Engineer: How does a binder cover a greasy patch between helix and strand while satisfying the arginines and polar groups around it? That is the problem posed by this tautomerase family protein from Achromobacter insolitus.

The target sequence is: MPHIVVHLSGQSDDAINRRVVQAVAGLTQSVLGKQLPVIAITLQHIPHDRWFIGGRPLSELGQNAFHLDISVTDETNTKAEKARYIKGRS

The starting nanobody is: QVQLQESGGGLVQPGGSLRLSCAASGSISDDYAMGWYRQAPGKQREPVAISIVDDRFGYAEPVKGRFTISRDNAQNKVYLQMNSLKPEDTAVYYCWLYLLGLQQSSWGQGTQVTVSS

A model of the two together, with the target as the first chain:
């Protein structure tokens, strides 16, 4: 079962969180071929002044970002499949 | 029942730039993600850049800093600005749309990008 940690910039918002989880599940299905019920997704929120791209914080860039970390405990997915995951920045 | 139309592909020299566009039409009655995938000859289709809700964008590692995705929600369009192109970027680029509630993917026909000297 894949376990995905999504790092999101900014404050937690229930409606945004639900839509993000749905989008990440869609991405995971398209890359790994796993169905939604077998994908575990958790969210972590990081303030805009604590997330840096190219040495500058998102608060200065005026941007949002996300990042995915994947952990797969079964052996049905290859290294190549895992490496194709999007790692987010804006 | 979502239709996707890509444009903007072509032949370009290394170091050049291209801008891809994708317009979505049809029955779009749900929140959706949009993005770009690519498939090089003999390789699996892979995500390049994804726009999820509220201007959150993600990029594959090989394109970070060179490619920029943007989205026009009013017109249901997504764009991919590709700068500093390399021969390794040669592929068919596909537009992808995913309806969140319906959990359905739609794919465009693809547009060829060729980076060669």
């Amino acid at each position: 079962m894949p376990h995905i940690v999504v790092h999101l910039s900014g404050q937690s918002d229930d409606a945004i969180n639900r839509r993000v989880v749905q989008a990440v599940a869609g991405l995971t299905q398209s890359v790994l071929g796993k169905q939604l019920p077998v994908i575990a997704i958790t969210l972590q929120h990081i303030p805009h002044d604590r997330w840096f791209i190219g040495g500058r914080p998102l608060s200065e860039l005026g941007q949002n970002a996300f990042h995915l970390d994947i952990s797969v405990t079964d052996e049905t997915n290859t290294k190549a499949e895992k490496a194709r995951y999007i790692k987010g920045r804006s | 029942q979502v239709q996707l139309q890509e444009s903007g592909g072509g032949l370009v020299q290394p170091g050049g730039s291209l801008r891809l566009s994708c317009a979505a039409s049809g029955s779009i009655s749900d929140d959706y993600a949009m993005g770009w995938y690519r498939q090089a000859p003999g390789k699996q289709r892979e995500p390049v850049a994804i726009s999820i809700v509220d201007d959150r964008f993600g990029y594959a590692e090989p394109v970070k800093g060179r490619f920029t995705i943007s989205r026009d929600n009013a017109q249901n369009k997504v764009y991919l600005q590709m700068n500093s192109l390399k021969p390794e970027d040669t592929a068919v680029y596909y537009c992808w749309l995913y309806l969140l509630g319906l959990q359905q993917s739609s794919w465009g026909q693809g547009t060829q990008v060729t980076v060669s000297s």

Analyst: Every structure and change in binding here is a computer prediction, not an observation. Numbering is sequential along each chain, with no antibody scheme. Initially, the binder's CDR2 lies across target Val20, Ala23, Leu27 and Phe66, while CDR3 rests along the neighbouring helix surface. Each mutant is built on and compared with the template, the best design so far.

Engineer: What does V53I/L100P/Q103K do?

Analyst: Binder Val53 touches target Arg19 and Val20; in CDR3, Leu100 covers target Arg19, Gln22 and Ala23, and Gln103 meets target Leu36. The mutant is far inferior by the score and has no reliable pose. Proline may distort CDR3, but its effect is not isolated.

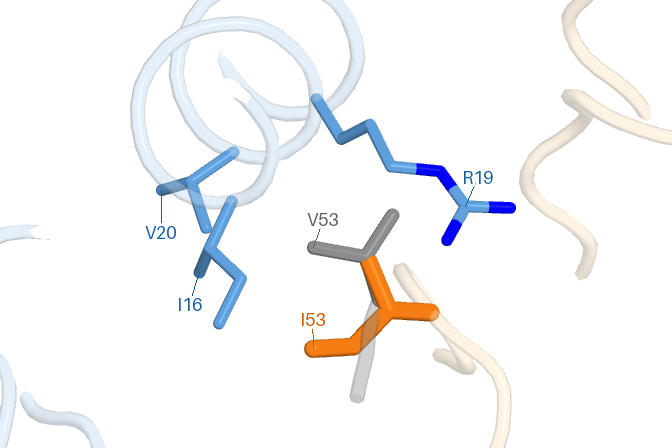
V53I near target Ile16, Arg19 and Val20, with the old side chain gray, the new orange and target residues blue. Only one of the repeated predictions is pictured each time, with dashes for its possible hydrogen bonds; only those that persist from model to model count as bonds in the text.

Engineer: And A33P/R56L/L100D?

Analyst: Ala33 in CDR1 grazes target Ala23, Arg56 in CDR2 hydrogen-bonds to the target's Ser9 backbone and touches its Asn64, and binder Leu100 covers the helix. This one is inferior by the score. The pose shifts: Pro33 meets target Gln22 and Ala23, Leu56 reaches target Phe66, and Asp100 hydrogen-bonds to target Gln22. Losing leucine's helix coverage may outweigh these gains.

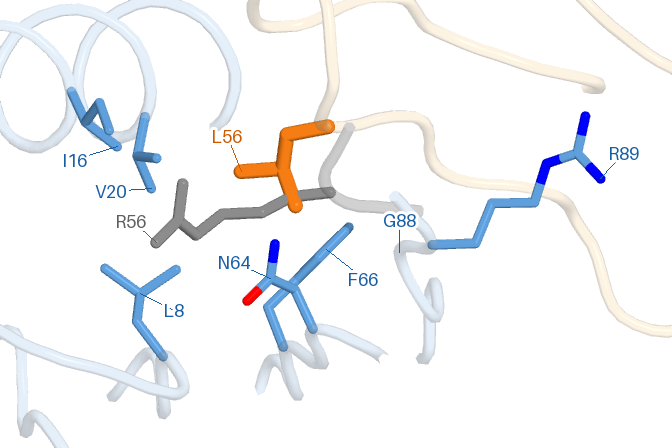
R56L with target Leu8, Asn64 and Phe66.

Engineer: What about I52F/R56I?

Analyst: Ile52 in CDR2 sits against target Val20, Ala23 and Phe66, while Arg56 holds the target's Ser9 backbone. By the score, the pair is superior and becomes the template. Phe52 spans target Ala23, Val24, Leu27, Phe66 and Ile86, and Ile56 joins it on Phe66. Broader hydrophobic burial plausibly outweighs lost hydrogen bonds, including that from framework Gln44 to target Arg84.

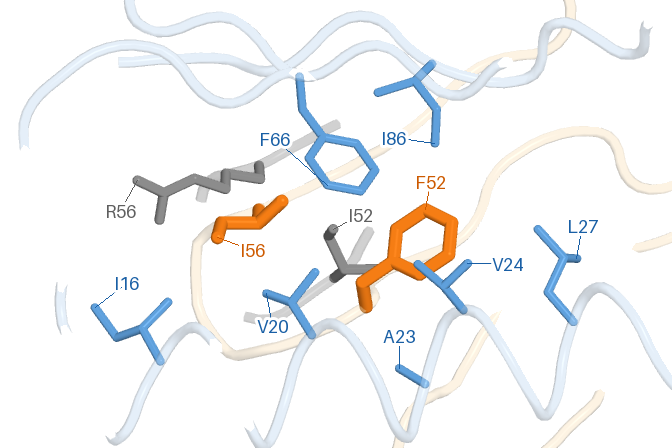
I52F/R56I with target Ala23, Val24, Leu27, Phe66 and Ile86.

Engineer: How does D31T/D55N/Y59F fare?

Analyst: Asp31 in CDR1 forms a salt bridge with target Arg19. In CDR2, Asp55 brushes target Arg89, and Tyr59 skims target Arg84 through Lys87. The result is greatly inferior by the score, with no dependable placement. Removing the charge that pairs with Arg19 is one possible cause.

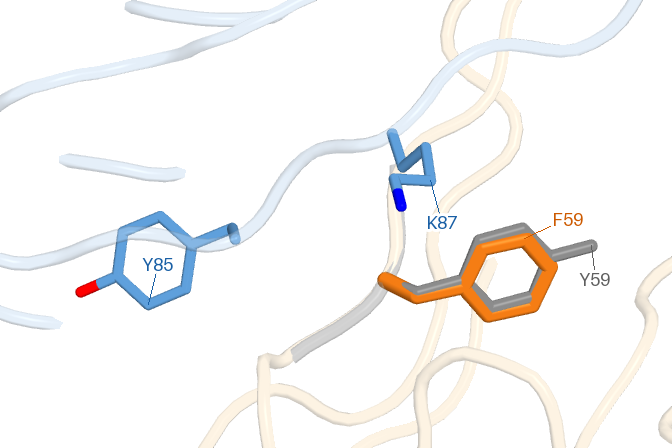
Y59F, laid onto the earlier design's pose, with target Tyr85 and Lys87.

Engineer: And G58F alone?

Analyst: Gly58 in CDR2 scarcely reaches target Tyr85, Ile86 and Lys87. The mutant is about level by the score, so glycine stays. Phe58 only grazes target Leu68, apparently burying too little to matter.

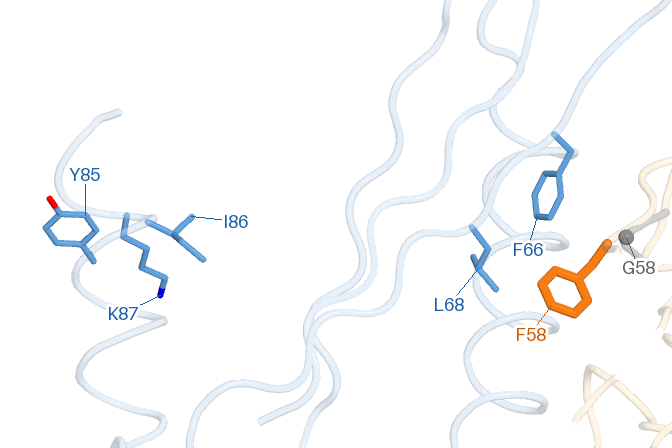
G58F with target Leu68, Tyr85, Ile86 and Lys87.

Engineer: What follows from D31N/Y98F?

Analyst: Binder Asp31 pairs with target Arg19, and Tyr98 in CDR3 lies over target Gly26. This mutant proves far inferior by the score, and its pose is uncertain. Both replacements roughly preserve shape, suggesting that the charge, the hydroxyl or both matter.

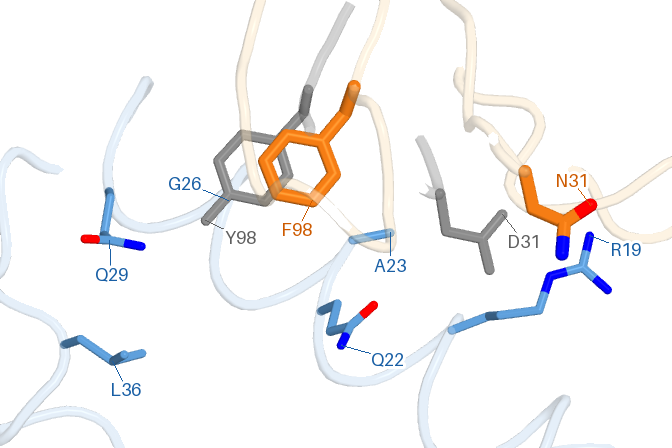
D31N/Y98F with target Arg19, Gln22 and Gly26.

Engineer: What about D55P/F57T?

Analyst: Binder Asp55 brushes target Arg89, while Phe57 in CDR2 rests on that arginine and bonds backbone to backbone with target Gly88. By the score, the mutant is much inferior. Pro55 meets target Ser90, and Thr57 keeps the Gly88 bond while adding one to the target's Arg89 backbone. These contacts do not explain the drop; loop strain or the missing ring might.

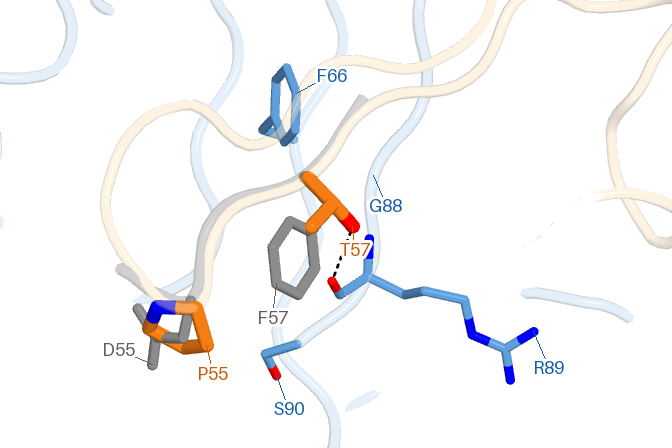
D55P/F57T with target Gly88, Arg89 and Ser90.

Engineer: And F52N/F57L/Y98L?

Analyst: Binder Phe52 covers the hydrophobic patch, Phe57 lies along target Gly88 and Arg89, and Tyr98 covers target Gly26. The combination is far inferior by the score, without a trustworthy pose. Burying polar asparagine in that patch is probably costly, although three rings disappear together.

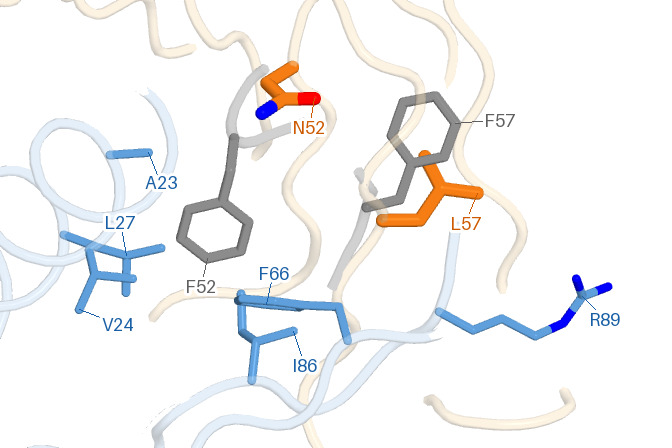
F52N/F57L with target Ala23, Leu27, Phe66 and Arg89.

Engineer: What does V53H/F57E/G58F give?

Analyst: Binder Val53 contacts target Arg19 and Val20, while Phe57 and, more loosely, Gly58 follow the target's C-terminal stretch. It gives a design greatly inferior by the score, with no clear binding mode. Since G58F alone changes little, suspicion falls on the other replacements or the combination.

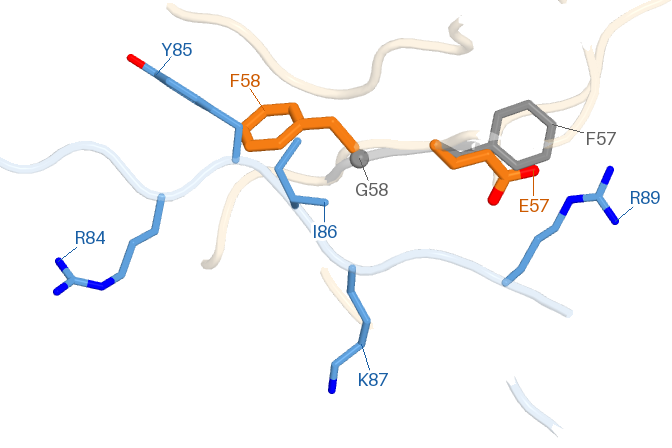
F57E/G58F, laid onto the earlier design's pose, with target Tyr85, Lys87 and Arg89.

Engineer: How about D54E/Y98Q?

Analyst: Asp54 in CDR2 makes another salt bridge to target Arg19, and Tyr98 sits on target Gly26. The pair is far inferior by the score and cannot be placed reliably. Glycine leaves a flat spot on a helix that a ring can cover, so losing tyrosine may be responsible.

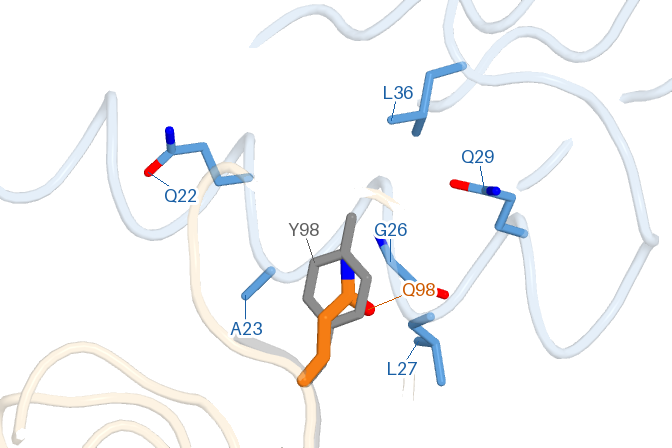
Y98Q, laid onto the earlier design's pose, with target Gln22, Gly26 and Gln29.

Engineer: And D55L/F57Y?

Analyst: Binder Asp55 lightly touches target Arg89, and Phe57 engages target Gly88 and Arg89. By the score, this mutant is far inferior. No convincing pose emerges, so contacts cannot say whether the lost acid or the added hydroxyl is at fault.

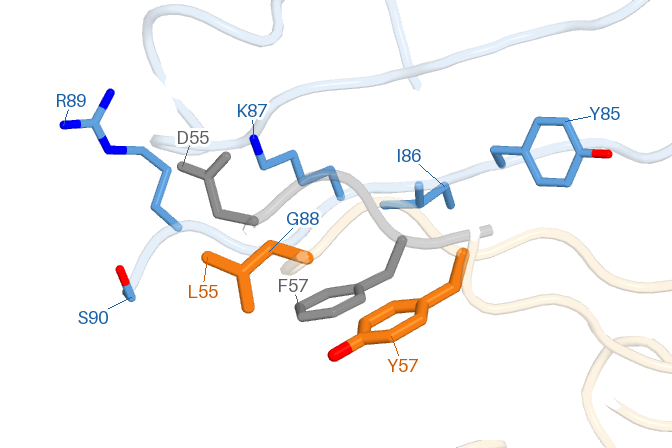
D55L/F57Y with target Gly88, Arg89 and Ser90.

Engineer: What happens with F52L/V53I/D54E?

Analyst: Binder Phe52 spans the hydrophobic patch, Val53 touches target Arg19 and Val20, and Asp54 pairs with that arginine. The mutant is superior by the score, and all three replacements enter the template. Leu52 contacts target Ala23, Val24 and Phe66, Ile53 leans on target Arg19, and Glu54 keeps the salt bridge. Binder Asp55 gains a backbone hydrogen bond to target Asn64, and Trp96 reaches target Ser30, so the binder may seat better. V53I and D54E are evidently tolerable here, despite appearing in inferior mutants.

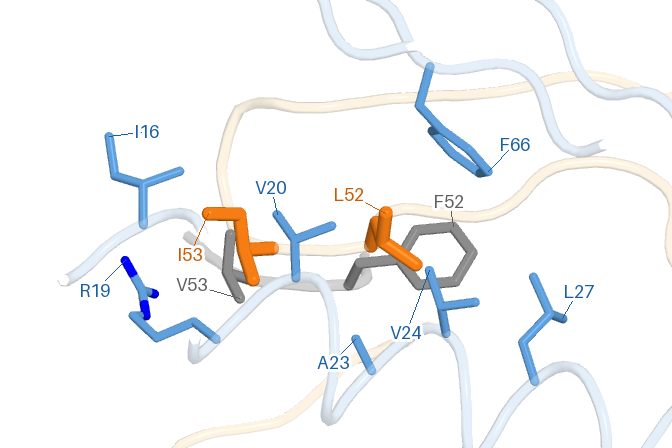
F52L/V53I with target Arg19, Ala23, Val24 and Phe66.

Engineer: And L52I/L100P?

Analyst: Binder Leu52 touches target Ala23, Val24 and Phe66, and Leu100 covers target Arg19, Gln22 and Ala23. The result is much inferior by the score. Ile52 loses Val24, Pro100 retains only Gln22, and the bond to target Asn64 disappears. Thinner coverage of the helix is a likely reason.

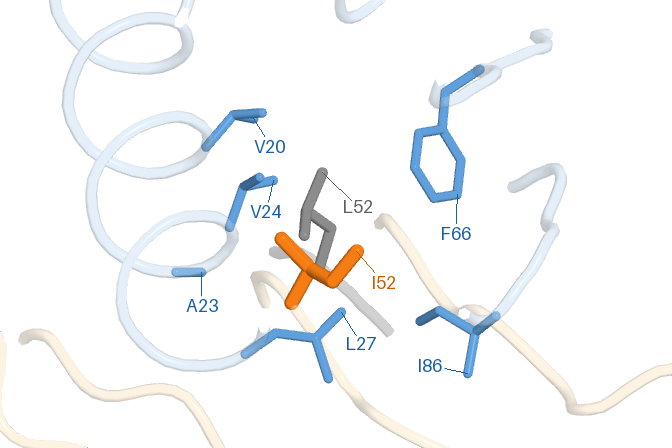
L52I with target Ala23, Val24 and Phe66.

Engineer: What does A33S do?

Analyst: Binder Ala33 only grazes target Ala23. Serine is superior by the score and joins the template. It touches Ala23 just as lightly, so its contacts leave the gain unexplained.

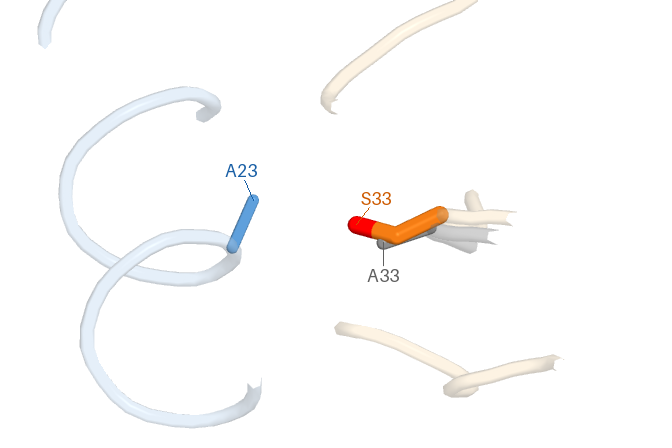
A33S with target Ala23.

Engineer: How does L52Y fare?

Analyst: In this template, binder Leu52 nestles among target Val20, Ala23, Val24 and Phe66. Tyrosine is inferior by the score. It reaches target Leu27 but leaves Val20, while binder Ile50 loses target Phe66 and Ile56 loses target Leu8 and Ala65. The larger, more polar side chain probably disturbs its neighbours' packing.

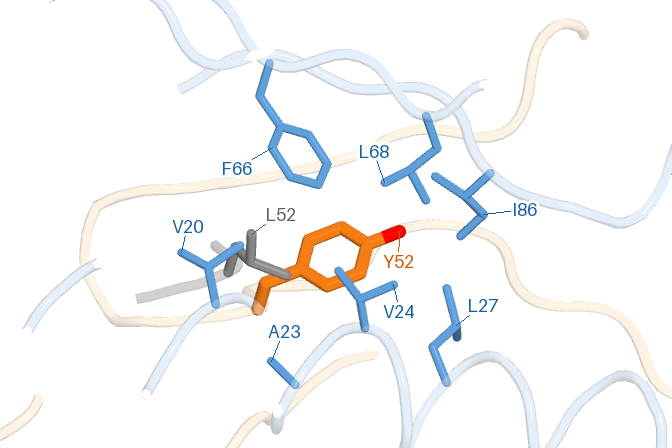
L52Y with target Val20, Val24, Leu27 and Phe66.

Engineer: And F57W?

Analyst: Binder Phe57 now makes backbone-to-backbone hydrogen bonds with target strand residues Asn64 and Phe66. By the score, the mutant is inferior. Trp57 merely skims target Phe66, Gly88 and Arg89, and binder Leu52 trades target Val20 and Val24 for Leu27. The bulkier ring seems to pull CDR2 off the strand.

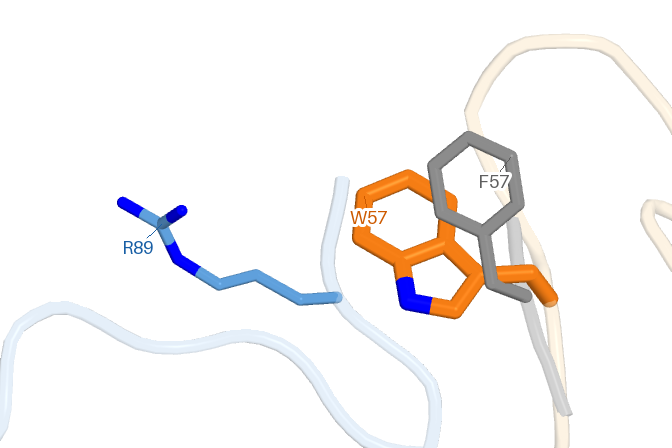
F57W, with the old binder laid onto the new pose, beside target Arg89.

Engineer: What about S33Q/I50L?

Analyst: Binder Ser33 brushes target Ala23, and Ile50 in CDR2 contacts target Leu27 and Phe66. The pair is far inferior by the score. Gln33 presses on Ala23, while Leu50 keeps only Leu27. Target Ser30 switches its hydrogen bond from binder Tyr37 to Trp96, and binder Leu52 and Ile56 lose target Val24 and Leu8, respectively. Either replacement could be loosening the hydrophobic cluster.

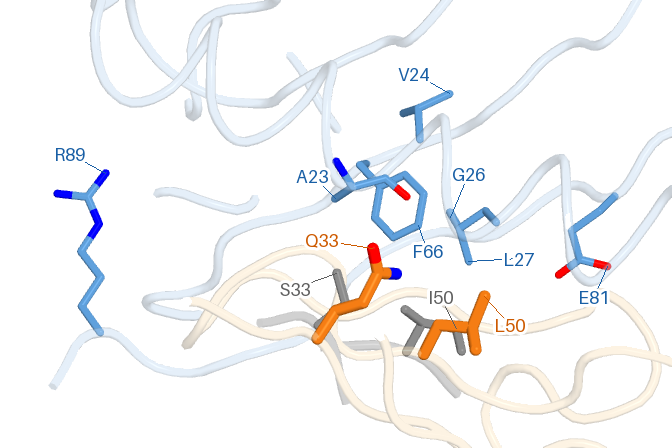
S33Q/I50L with target Ala23, Val24, Leu27 and Phe66.

Engineer: Which design is best overall?

Analyst: The template carrying A33S/I52L/V53I/D54E/R56I is far superior to the start by the score, and its interface is predicted with confidence.

Its sequence is: QVQLQESGGGLVQPGGSLRLSCAASGSISDDYSMGWYRQAPGKQREPVAISLIEDIFGYAEPVKGRFTISRDNAQNKVYLQMNSLKPEDTAVYYCWLYLLGLQQSSWGQGTQVTVSS

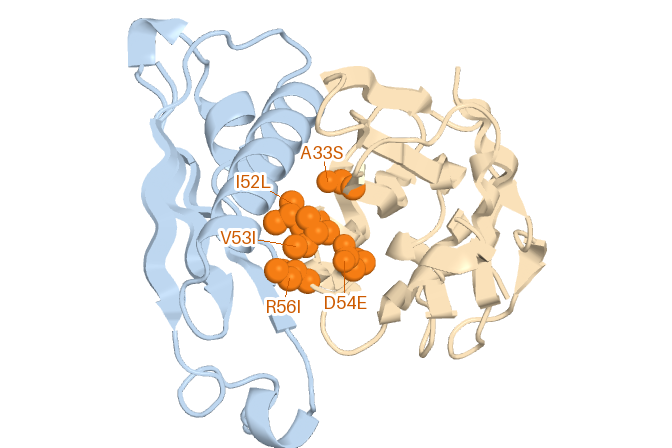
The whole final complex, with the target pale blue, the binder pale orange and side chains that differ from the start as orange spheres.

Engineer: What does this target want from a binder?

Analyst: The predictions favor an aliphatic CDR2 cluster of Ile50, Leu52 and Ile56 around target Phe66, extending to its Leu8, Val20, Val24 and Leu27. Beside it, binder Asp55 and Phe57 use their backbones to hold the target strand. Target Arg19 is best served by two binder acids, Asp31 and Glu54, with Ile53 and Leu100 packed against it. In CDR3, Trp96 and Tyr98 lay rings on the helix, while framework Tyr37 and Gln44 hydrogen-bond to target Ser30 and Arg84. A small serine suits binder position 33.

The predictions disfavor tyrosine at binder position 52 and tryptophan at 57. Less certainly, because these replacements come in combinations, they also argue against neutralizing binder Asp31, replacing Tyr98, putting asparagine at 52, or exchanging Leu100 for proline or aspartate.